Target, Mor transcription activator domain-containing protein from Bacillota: MNYINATKVLPKELINEIQQYITGDYLYIPVKNKRQPWGAKTGSKSLLMKRNQQIYTAFLAGTSIKKLAKQFFLSESSIRKILTSFEN
Starting design, a nanobody, with each chain numbered sequentially from its first residue: QVQLQESGGGLVQPGGSLRLSCAASGRISGMKRMSWFRQAPGKEREFVATALLYSDGTFYADSVQGRFTVSRDNAKNTVYLQMNSLKPEDTAVYYCAIAGDVSSDTPYYYWGQGTQVTVSS

Computed backbone of the complex, before any changes:
Amino acid sequence: MNYINATKVLPKELINEIQQYITGDYLYIPVKNKRQPWGAKTGSKSLLMKRNQQIYTAFLAGTSIKKLAKQFFLSESSIRKILTSFEN
Amino acid sequence: QVQLQESGGGLVQPGGSLRLSCAASGRISGMKRMSWFRQAPGKEREFVATALLYSDGTFYADSVQGRFTVSRDNAKNTVYLQMNSLKPEDTAVYYCAIAGDVSSDTPYYYWGQGTQVTVSS
Repeated sequence: MNYINATKVLPKELINEIQQYITGDYLYIPVKNKRQPWGAKTGSKSLLMKRNQQIYTAFLAGTSIKKLAKQFFLSESSIRKILTSFEN
Repeated sequence: QVQLQESGGGLVQPGGSLRLSCAASGRISGMKRMSWFRQAPGKEREFVATALLYSDGTFYADSVQGRFTVSRDNAKNTVYLQMNSLKPEDTAVYYCAIAGDVSSDTPYYYWGQGTQVTVSS
């Protein structure tokens, strides 16, 4: 496994924020594999992104996860995954 | 403790512009988004806009899409709301809010004191 010094790849400001959580240790950053802009089927990815943006905007406005799950026919776990994907 | 300080409110004619600021201080590490809400007299507080703090993501209520722009200055821990093409219906107290991780069934916000925006001929 190759280790990369964060100072070589990340802006200083982001490193400062990371240091609020972990300092002087190793951090695995997963590969980016969702919401690729150039995905194979643009129409289908666009529709899913639009749905997920509607879910997140409704949450920001105060709609509960339970109500979103009912409205969009998804599990509460799936709703939570969608919401956290915008914030991480 | 988190502290939010809004500024930039005032009186403006219809069609005019205002820029609101919200400076955050205190224990703000780990916060994920800063949002603007507004409350007109006799009405429920409503969502206006959000800026994500760790990406370039921005989100808007339908009623302000295309007229309002949210932006941030990370060096100053400040979020801005540029309000263009203002209408009398935009008259409200505007609140800044900040939130961390999605950990509860509904969003949990820390709130500022609010700044009055009045759009009137």
The structures and the rankings below are all computed, and none of them is a laboratory measurement.

The first variant puts tyrosine in place of Gly30 in CDR1 and, in CDR2, tyrosine in place of Leu52, glycine in place of Tyr54 and leucine in place of Phe59. It ranks lower than the starting design, which stays the working design. There, the binder's Leu52 rests on target Tyr56, and its Phe59 covers target Tyr56, Leu60 and Phe86; Gly30 and Tyr54 hold no steady contact. The variant has no settled placement on the target. Leucine offers less surface than phenylalanine and no aromatic ring, which may contribute, but four replacements arrive together.

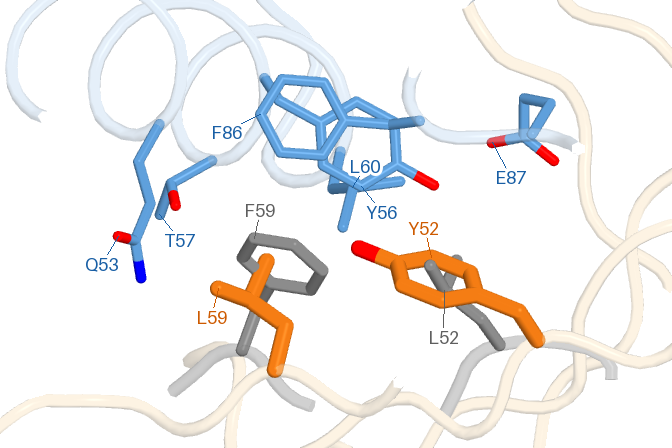
Leucine in place of Phe59 and tyrosine in place of Leu52, with the old side chains gray, the new ones orange and target residues, including Tyr56, Leu60 and Phe86, blue. Each close-up shows one of several predicted models, with close polar atoms joined by dashes; the text goes by what most predictions agree on, which may be fewer bonds.

The second variant carries methionine in place of Leu52 in CDR2 and asparagine in place of Ser103 in CDR3. It ranks level with the working design, which is kept. Met52 still lies against target Tyr56 and also reaches target Glu87. Ser103 only grazes target Arg80, and Asn103 makes no steady contact. The likely reason for the tie is that methionine, like leucine, is nonpolar and of similar size.

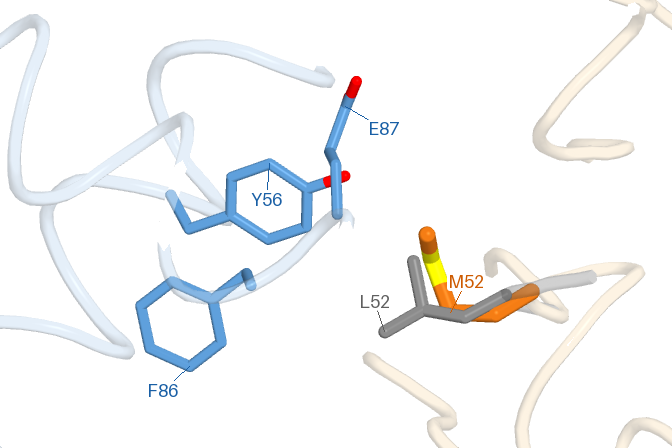
Methionine in place of Leu52, shown with target Tyr56, Phe86 and Glu87.

Tyrosine in place of Arg33 in CDR1 comes with serine in place of Tyr109 in CDR3. This variant ranks lower, and the working design is unchanged. In that design Arg33 packs against target Leu60 and forms a salt bridge with target Glu87, while the Tyr109 side chain hydrogen-bonds to the backbone of target Leu60. The model finds no settled placement for the variant. Tyrosine has no positive charge to offer Glu87, and serine is much shorter than tyrosine; either could matter, and the pair cannot be separated.

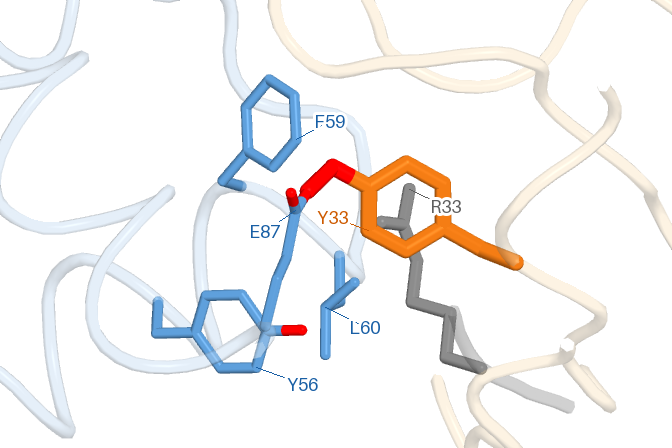
Tyrosine in place of Arg33, shown with target Tyr56, Phe59, Leu60 and Glu87.

Next, threonine stands in place of Ser55 in CDR2 and glycine in place of Ala99 in CDR3. The variant ranks higher and becomes the working design. The contacts do not say why. Thr55 merely grazes target Phe86 and Glu87, much as Ser55 grazed Phe86, and residue 99 touches nothing steadily in either form. Elsewhere, Arg33 shifts from target Leu60 to target Phe59, the binder's Phe37 now packs on target Ala61, and the backbone of Val102 hydrogen-bonds to target Arg80. The binder's Phe59 loses target Phe86.

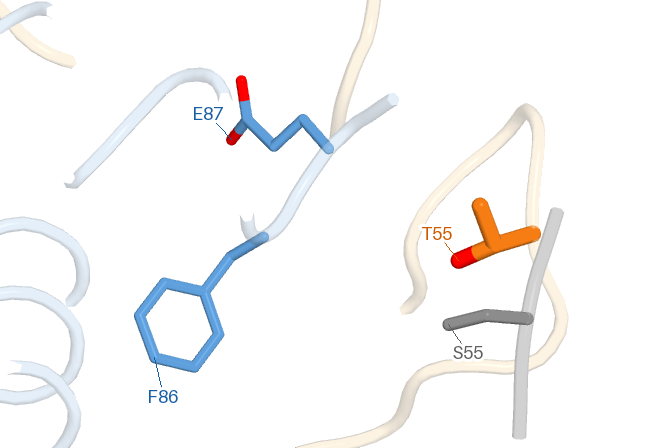
Threonine in place of Ser55, shown with target Phe86 and Glu87.

Four replacements follow: glutamine in place of Lys32 in CDR1 and, in CDR3, aspartate in place of Ser103, tyrosine in place of Asp105 and glutamine in place of Pro107. The variant ranks far lower and is dropped. In the working design Lys32 hydrogen-bonds to target Asn88, the Ser103 backbone to target Arg80, and Pro107 packs on target Phe59 and Gly62. Asp105 pairs backbone to backbone with target Ile65, and its side chain hydrogen-bonds to the backbone of target Ile65 and Lys66. None of this has a settled counterpart in the variant. Tyrosine's bulky, uncharged side chain is a poor stand-in for a compact, charged aspartate, though the blame cannot be assigned to one residue.

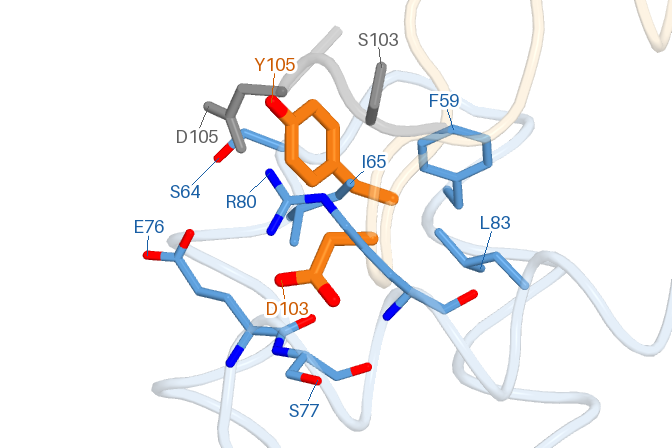
Tyrosine in place of Asp105 and aspartate in place of Ser103, the variant laid onto the earlier design's pose, with target residues including Ile65, Glu76 and Arg80.

Another four-part variant has arginine in place of Tyr54, serine in place of Thr55 and glutamine in place of Thr58, all in CDR2, plus threonine in place of Ser103 in CDR3. It ranks about even with the working design, which remains. Tyr54 and Thr55 had only grazing contacts, and Thr58 none that lasted; their replacements make no steady contact. Thr103 keeps the hydrogen bond to target Arg80, presumably because the backbone makes it, not the side chain.

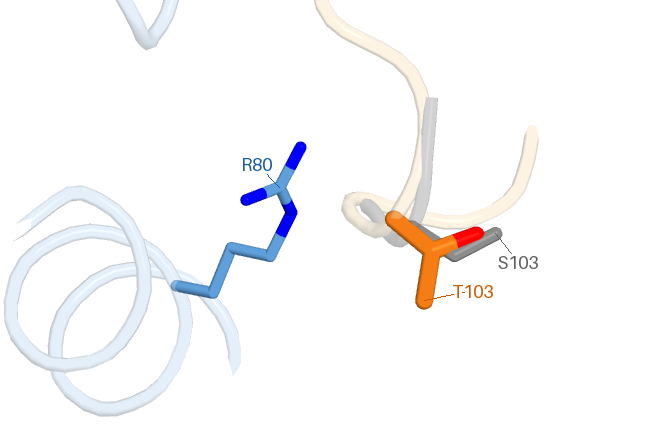
Threonine in place of Ser103, shown with target Arg80.

A single replacement, leucine in place of Thr106 in CDR3, is tried on its own. It ranks higher and is carried forward. Thr106 only brushed target Phe59, whereas Leu106 packs against target Ser64. The larger, nonpolar side chain probably covers more of the target's surface here.

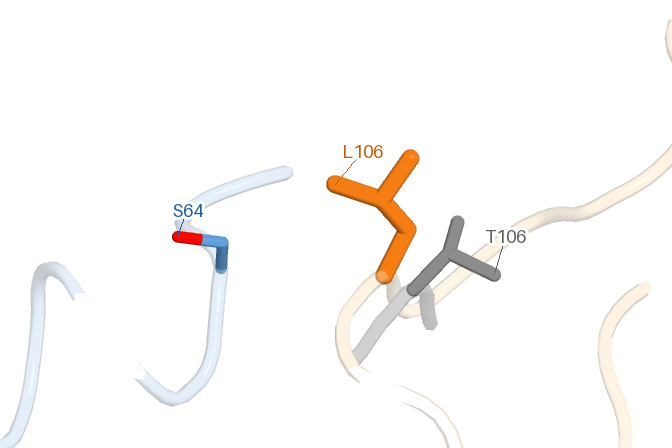
Leucine in place of Thr106, shown with target Ser64.

Isoleucine now takes the place of that Leu106, and lysine the place of Pro107 beside it. The variant ranks lower, so the working design keeps both residues. Ile106 loses the contact with target Ser64. Lys107 still packs on target Phe59, and its side chain hydrogen-bonds to the backbone of target Gly62 and Thr63. Lys32 also bonds to target Asn88, but Arg33 leaves target Phe59 and Phe37 leaves target Ala61. The new polar contacts apparently do not repay the lost packing, although the two replacements are not separated.

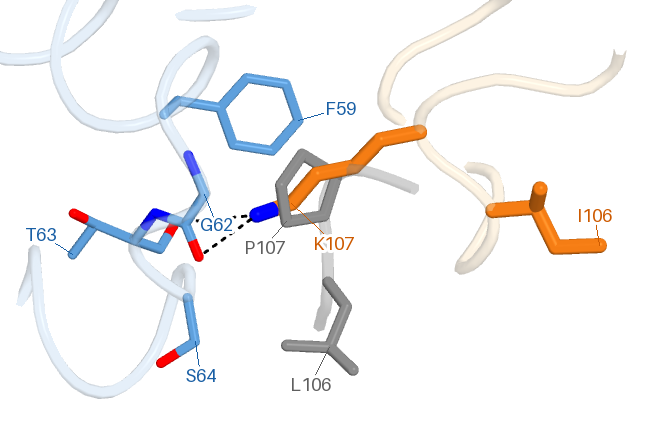
Lysine in place of Pro107 and isoleucine in place of Leu106, shown with target Phe59, Gly62, Thr63 and Ser64.

Glycine in place of Asp56 in CDR2 is joined by three CDR3 replacements: leucine in place of Val102, asparagine in place of Ser104 and aspartate in place of Tyr109. This variant ranks higher and becomes the working design. Leu102 stays on target Phe59 and Leu83, adds target Thr84, and keeps the backbone hydrogen bond to target Arg80 while no longer packing on it. Asn104 only grazes target Ile65 and Arg80, as Ser104 did; positions 56 and 109 hold no steady contact before or after. Thr55 now packs on target Glu87 and Asn88. Leucine's extra nonpolar bulk may help, but the set is untested in parts.

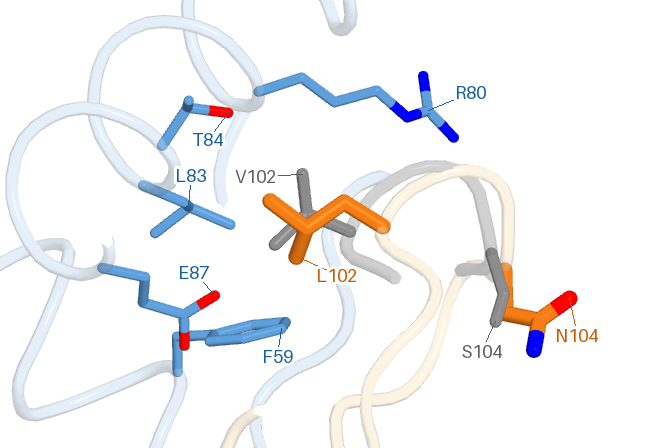
Leucine in place of Val102 and asparagine in place of Ser104, shown with target Phe59, Arg80, Leu83, Thr84 and Glu87.

Two more CDR3 replacements follow, histidine in place of Leu102 and phenylalanine in place of Pro107. The variant ranks far lower and is not kept. Leu102 gives up target Phe59, Leu83, Thr84 and the backbone bond to Arg80, and Pro107 gives up target Phe59 and Gly62; neither newcomer makes a steady contact. Leu106 does reach target Phe59, yet Arg33 leaves it, and Asp105 loses its hydrogen bond to target Ser64. Histidine is more polar than leucine and probably suits this nonpolar patch less well, though phenylalanine's share is unknown.

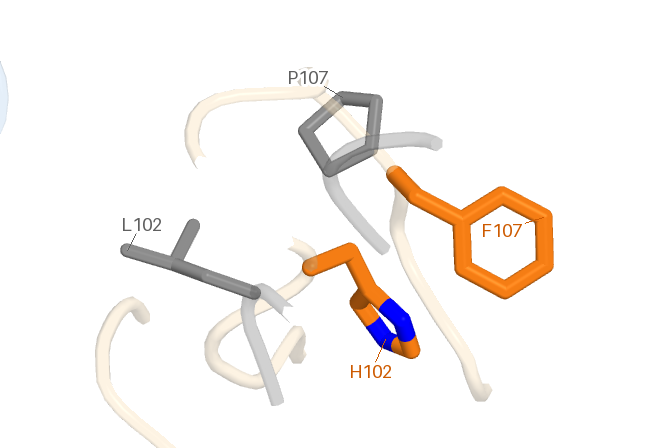
Histidine in place of Leu102 and phenylalanine in place of Pro107, the old binder laid onto the new pose, with no target residue close enough to be drawn.

Lysine is placed twice, in place of Arg33 in CDR1 and in place of Leu52 in CDR2. The variant ranks lower, and the working design stands. Lys33 retains the salt bridge with target Glu87 but exchanges target Phe59 for Leu60. Lys52 leaves target Tyr56; its side chain hydrogen-bonds to the backbone of target Phe86 and packs on Glu87. Thr55 loses target Glu87 and Asn88. Since the charge at 33 survives, a likelier cost is the loss of nonpolar Leu52 from Tyr56, but this remains an inference from a joint change.

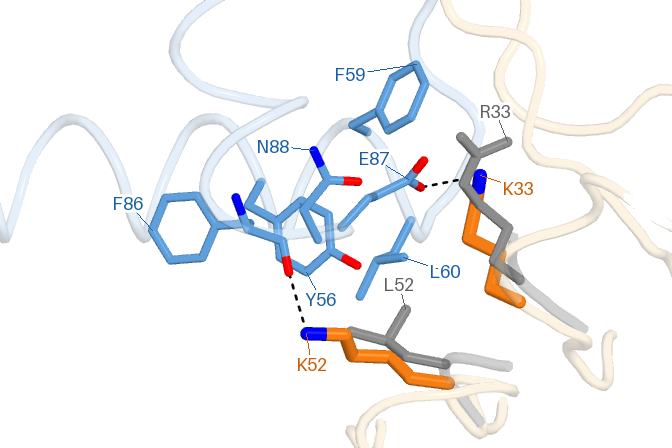
Lysine in place of Arg33 and of Leu52, shown with target residues including Tyr56, Phe59, Leu60 and Glu87.

Asparagine in place of Tyr108, in CDR3, is the only replacement in this variant. It ranks lower, and Tyr108 stays. That tyrosine packs on target Leu60, and its side chain hydrogen-bonds to the Leu60 backbone; Asn108 does neither steadily. Pro107 moves onto target Leu60, while Arg33 loses target Phe59 and the Ser103 backbone loses target Arg80. Asparagine is smaller and has no aromatic ring, so it probably cannot fill the same space.

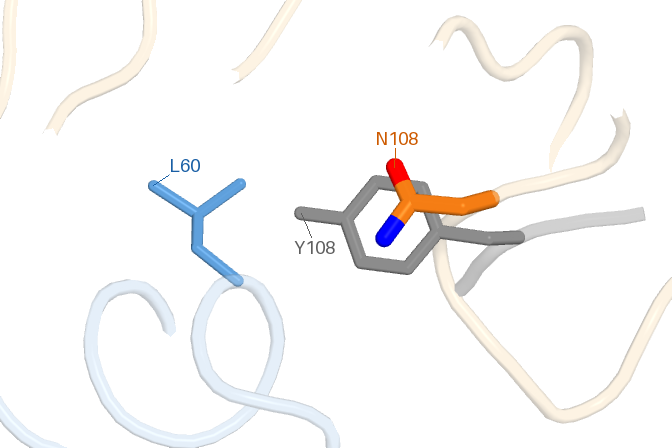
Asparagine in place of Tyr108, shown with target Leu60.

Here aspartate replaces Tyr54 in CDR2, while in CDR3 histidine replaces Asn104, tyrosine replaces Asp105 and threonine replaces Tyr108. The variant ranks far lower and is set aside. Asp54 grazes target Glu87 just as Tyr54 did. The three CDR3 newcomers hold no steady contact, which removes Asp105's bonds to target Ser64, Ile65 and Lys66 and Tyr108's hold on target Leu60. Asp105 does sit near the like-charged target Glu76, but removing its charge brings no gain in this company. The loss of both Asp105 and Tyr108 plausibly explains much of the drop.

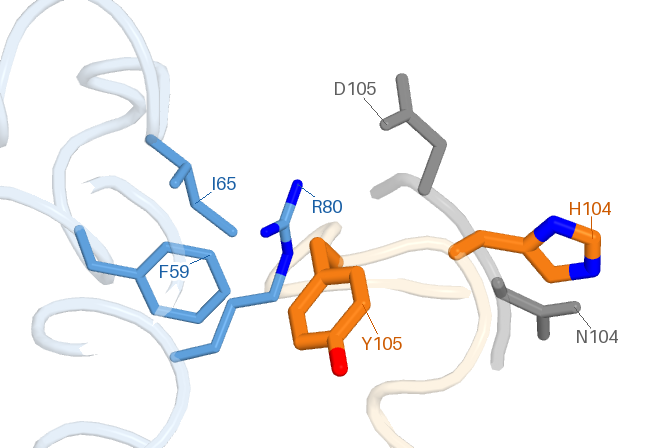
Tyrosine in place of Asp105 and histidine in place of Asn104, the old binder laid onto the new pose, with target Phe59, Ile65 and Arg80.

Leucine in place of Arg33, in CDR1, is tested alone. It ranks about the same, and the working design keeps its arginine. The salt bridge with target Glu87 disappears, and Leu33 only brushes target Tyr56, Phe59, Leu60 and Glu87. Lys32 also loses target Asn88, while Leu102 gains Glu87 and Pro107 gains Thr63. Perhaps a nonpolar side chain beside these largely nonpolar neighbours offsets the missing charge.

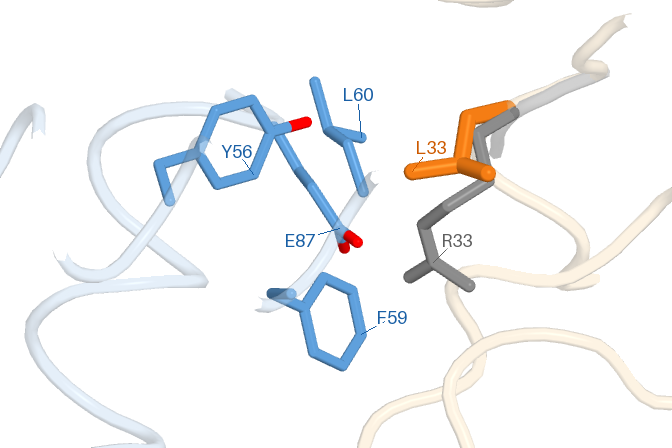
Leucine in place of Arg33, shown with target Tyr56, Phe59, Leu60 and Glu87.

The following variant has alanine in place of Arg33, histidine in place of Phe59, isoleucine in place of Leu102 and isoleucine in place of Tyr108. It ranks far lower, leaving the working design as it was. The binder's Phe59 had covered target Tyr56 and Leu60, Leu102 target Phe59, Leu83 and Thr84, and Tyr108 target Leu60; the variant finds no settled placement. Losing the charge at 33 was harmless with leucine, so suspicion falls more on the other three. Isoleucine, for one, has no polar group to replace tyrosine's hydrogen bond.

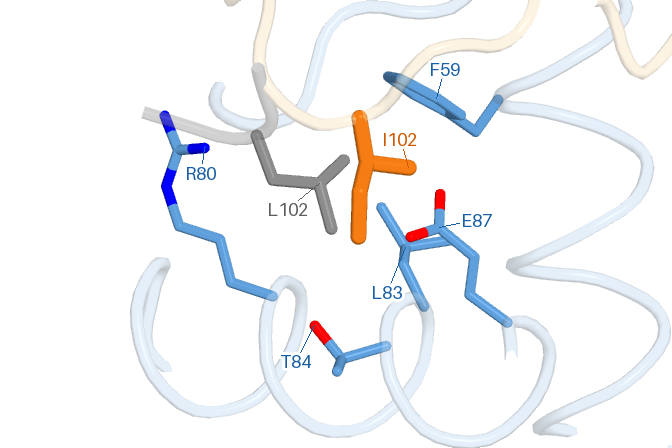
Isoleucine in place of Leu102, shown with target Phe59, Arg80, Leu83, Thr84 and Glu87.

Serine in place of Arg33, leucine in place of Thr50, arginine in place of Leu52 and valine in place of Tyr108 make up another variant. It ranks far lower and goes no further. Thr50 had packed on target Leu60 and Leu52 on target Tyr56, alongside the Arg33 and Tyr108 contacts already described, and no settled arrangement replaces them. Valine lacks both the ring and the polar group of tyrosine, a probable handicap, but the four effects stay entangled.

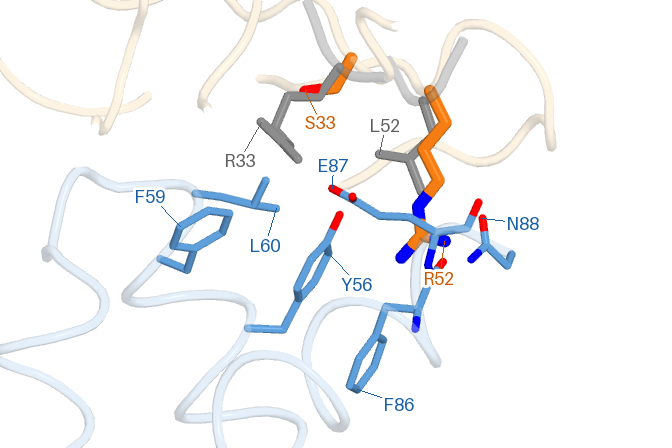
Arginine in place of Leu52 and serine in place of Arg33, the variant laid onto the earlier design's pose, with target residues including Tyr56, Leu60 and Glu87.

Tyrosine in place of Phe59 in CDR2 is paired with phenylalanine in place of Leu102 in CDR3. The variant ranks level, and the working design is retained. Tyr59 keeps target Tyr56 and Leu60. Phe102 holds target Phe59 and Leu83, adds Ile65 and Arg80, and loses Thr84 and the backbone bond to Arg80. Asp105 trades target Ser64 for a salt bridge with Arg80. Both positions keep a large, mostly nonpolar side chain, which probably accounts for the tie.

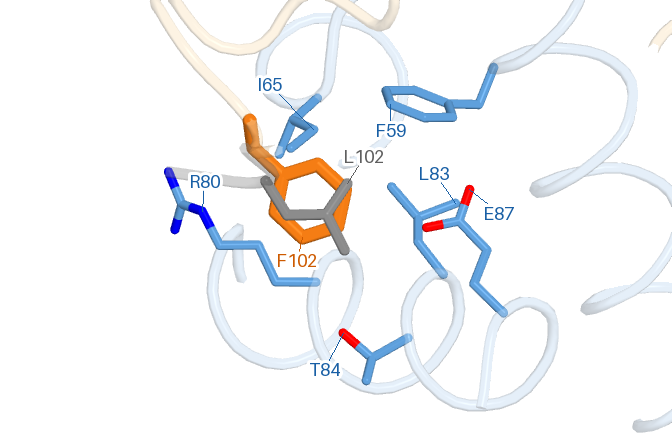
Phenylalanine in place of Leu102, shown with target residues including Phe59, Ile65, Arg80 and Leu83.

The best design overall is therefore the one holding Thr55, Gly56, Gly99, Leu102, Asn104, Leu106 and Asp109. It ranks far higher than the starting design, though its modelled interface is only moderately certain.

Final design: QVQLQESGGGLVQPGGSLRLSCAASGRISGMKRMSWFRQAPGKEREFVATALLYTGGTFYADSVQGRFTVSRDNAKNTVYLQMNSLKPEDTAVYYCAIGGDLSNDLPYDYWGQGTQVTVSS

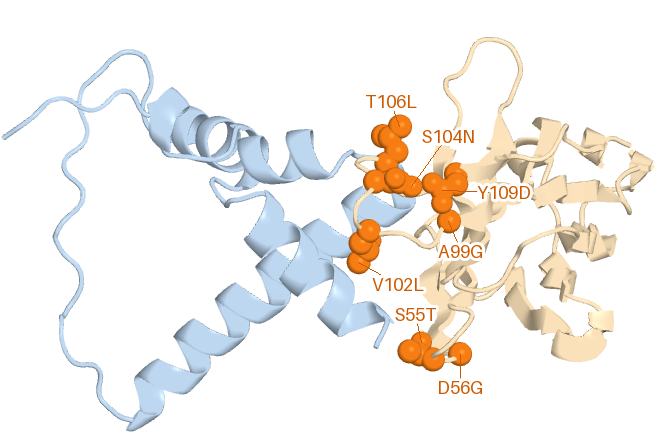
The whole final complex, with the target pale blue, the binder pale orange and the side chains that differ from the start as orange spheres.

The predictions favor a binder that covers this target's nonpolar patch with well-matched side chains and adds a few hydrogen bonds at its edge. The clearest needs are Tyr108, which both packs on and bonds to target Leu60, and a leucine at 106 against target Ser64; each was isolated by a single replacement. Position 102 favors a large nonpolar side chain facing target Phe59 and Leu83: leucine and phenylalanine serve, while histidine and isoleucine appear only in variants that fall far behind. Position 59 seems to want an aromatic ring, phenylalanine or tyrosine, over target Tyr56 and Leu60. Position 52 tolerates leucine or methionine, whereas tyrosine, lysine and arginine all sit in lower-ranked groups.

Asp105 is best left alone, since both variants with tyrosine there rank far lower, albeit in mixed company. Pro107 also looks worth keeping: glutamine, lysine and phenylalanine never came with a gain, but none was tried alone. At 33, arginine's salt bridge with target Glu87 appears optional, because leucine does as well. Positions 54, 55 and 58 accept varied side chains, so they offer room for change but little predicted leverage. What to avoid, above all, is trading nonpolar packing for polar or charged groups, or changing several contact residues at once.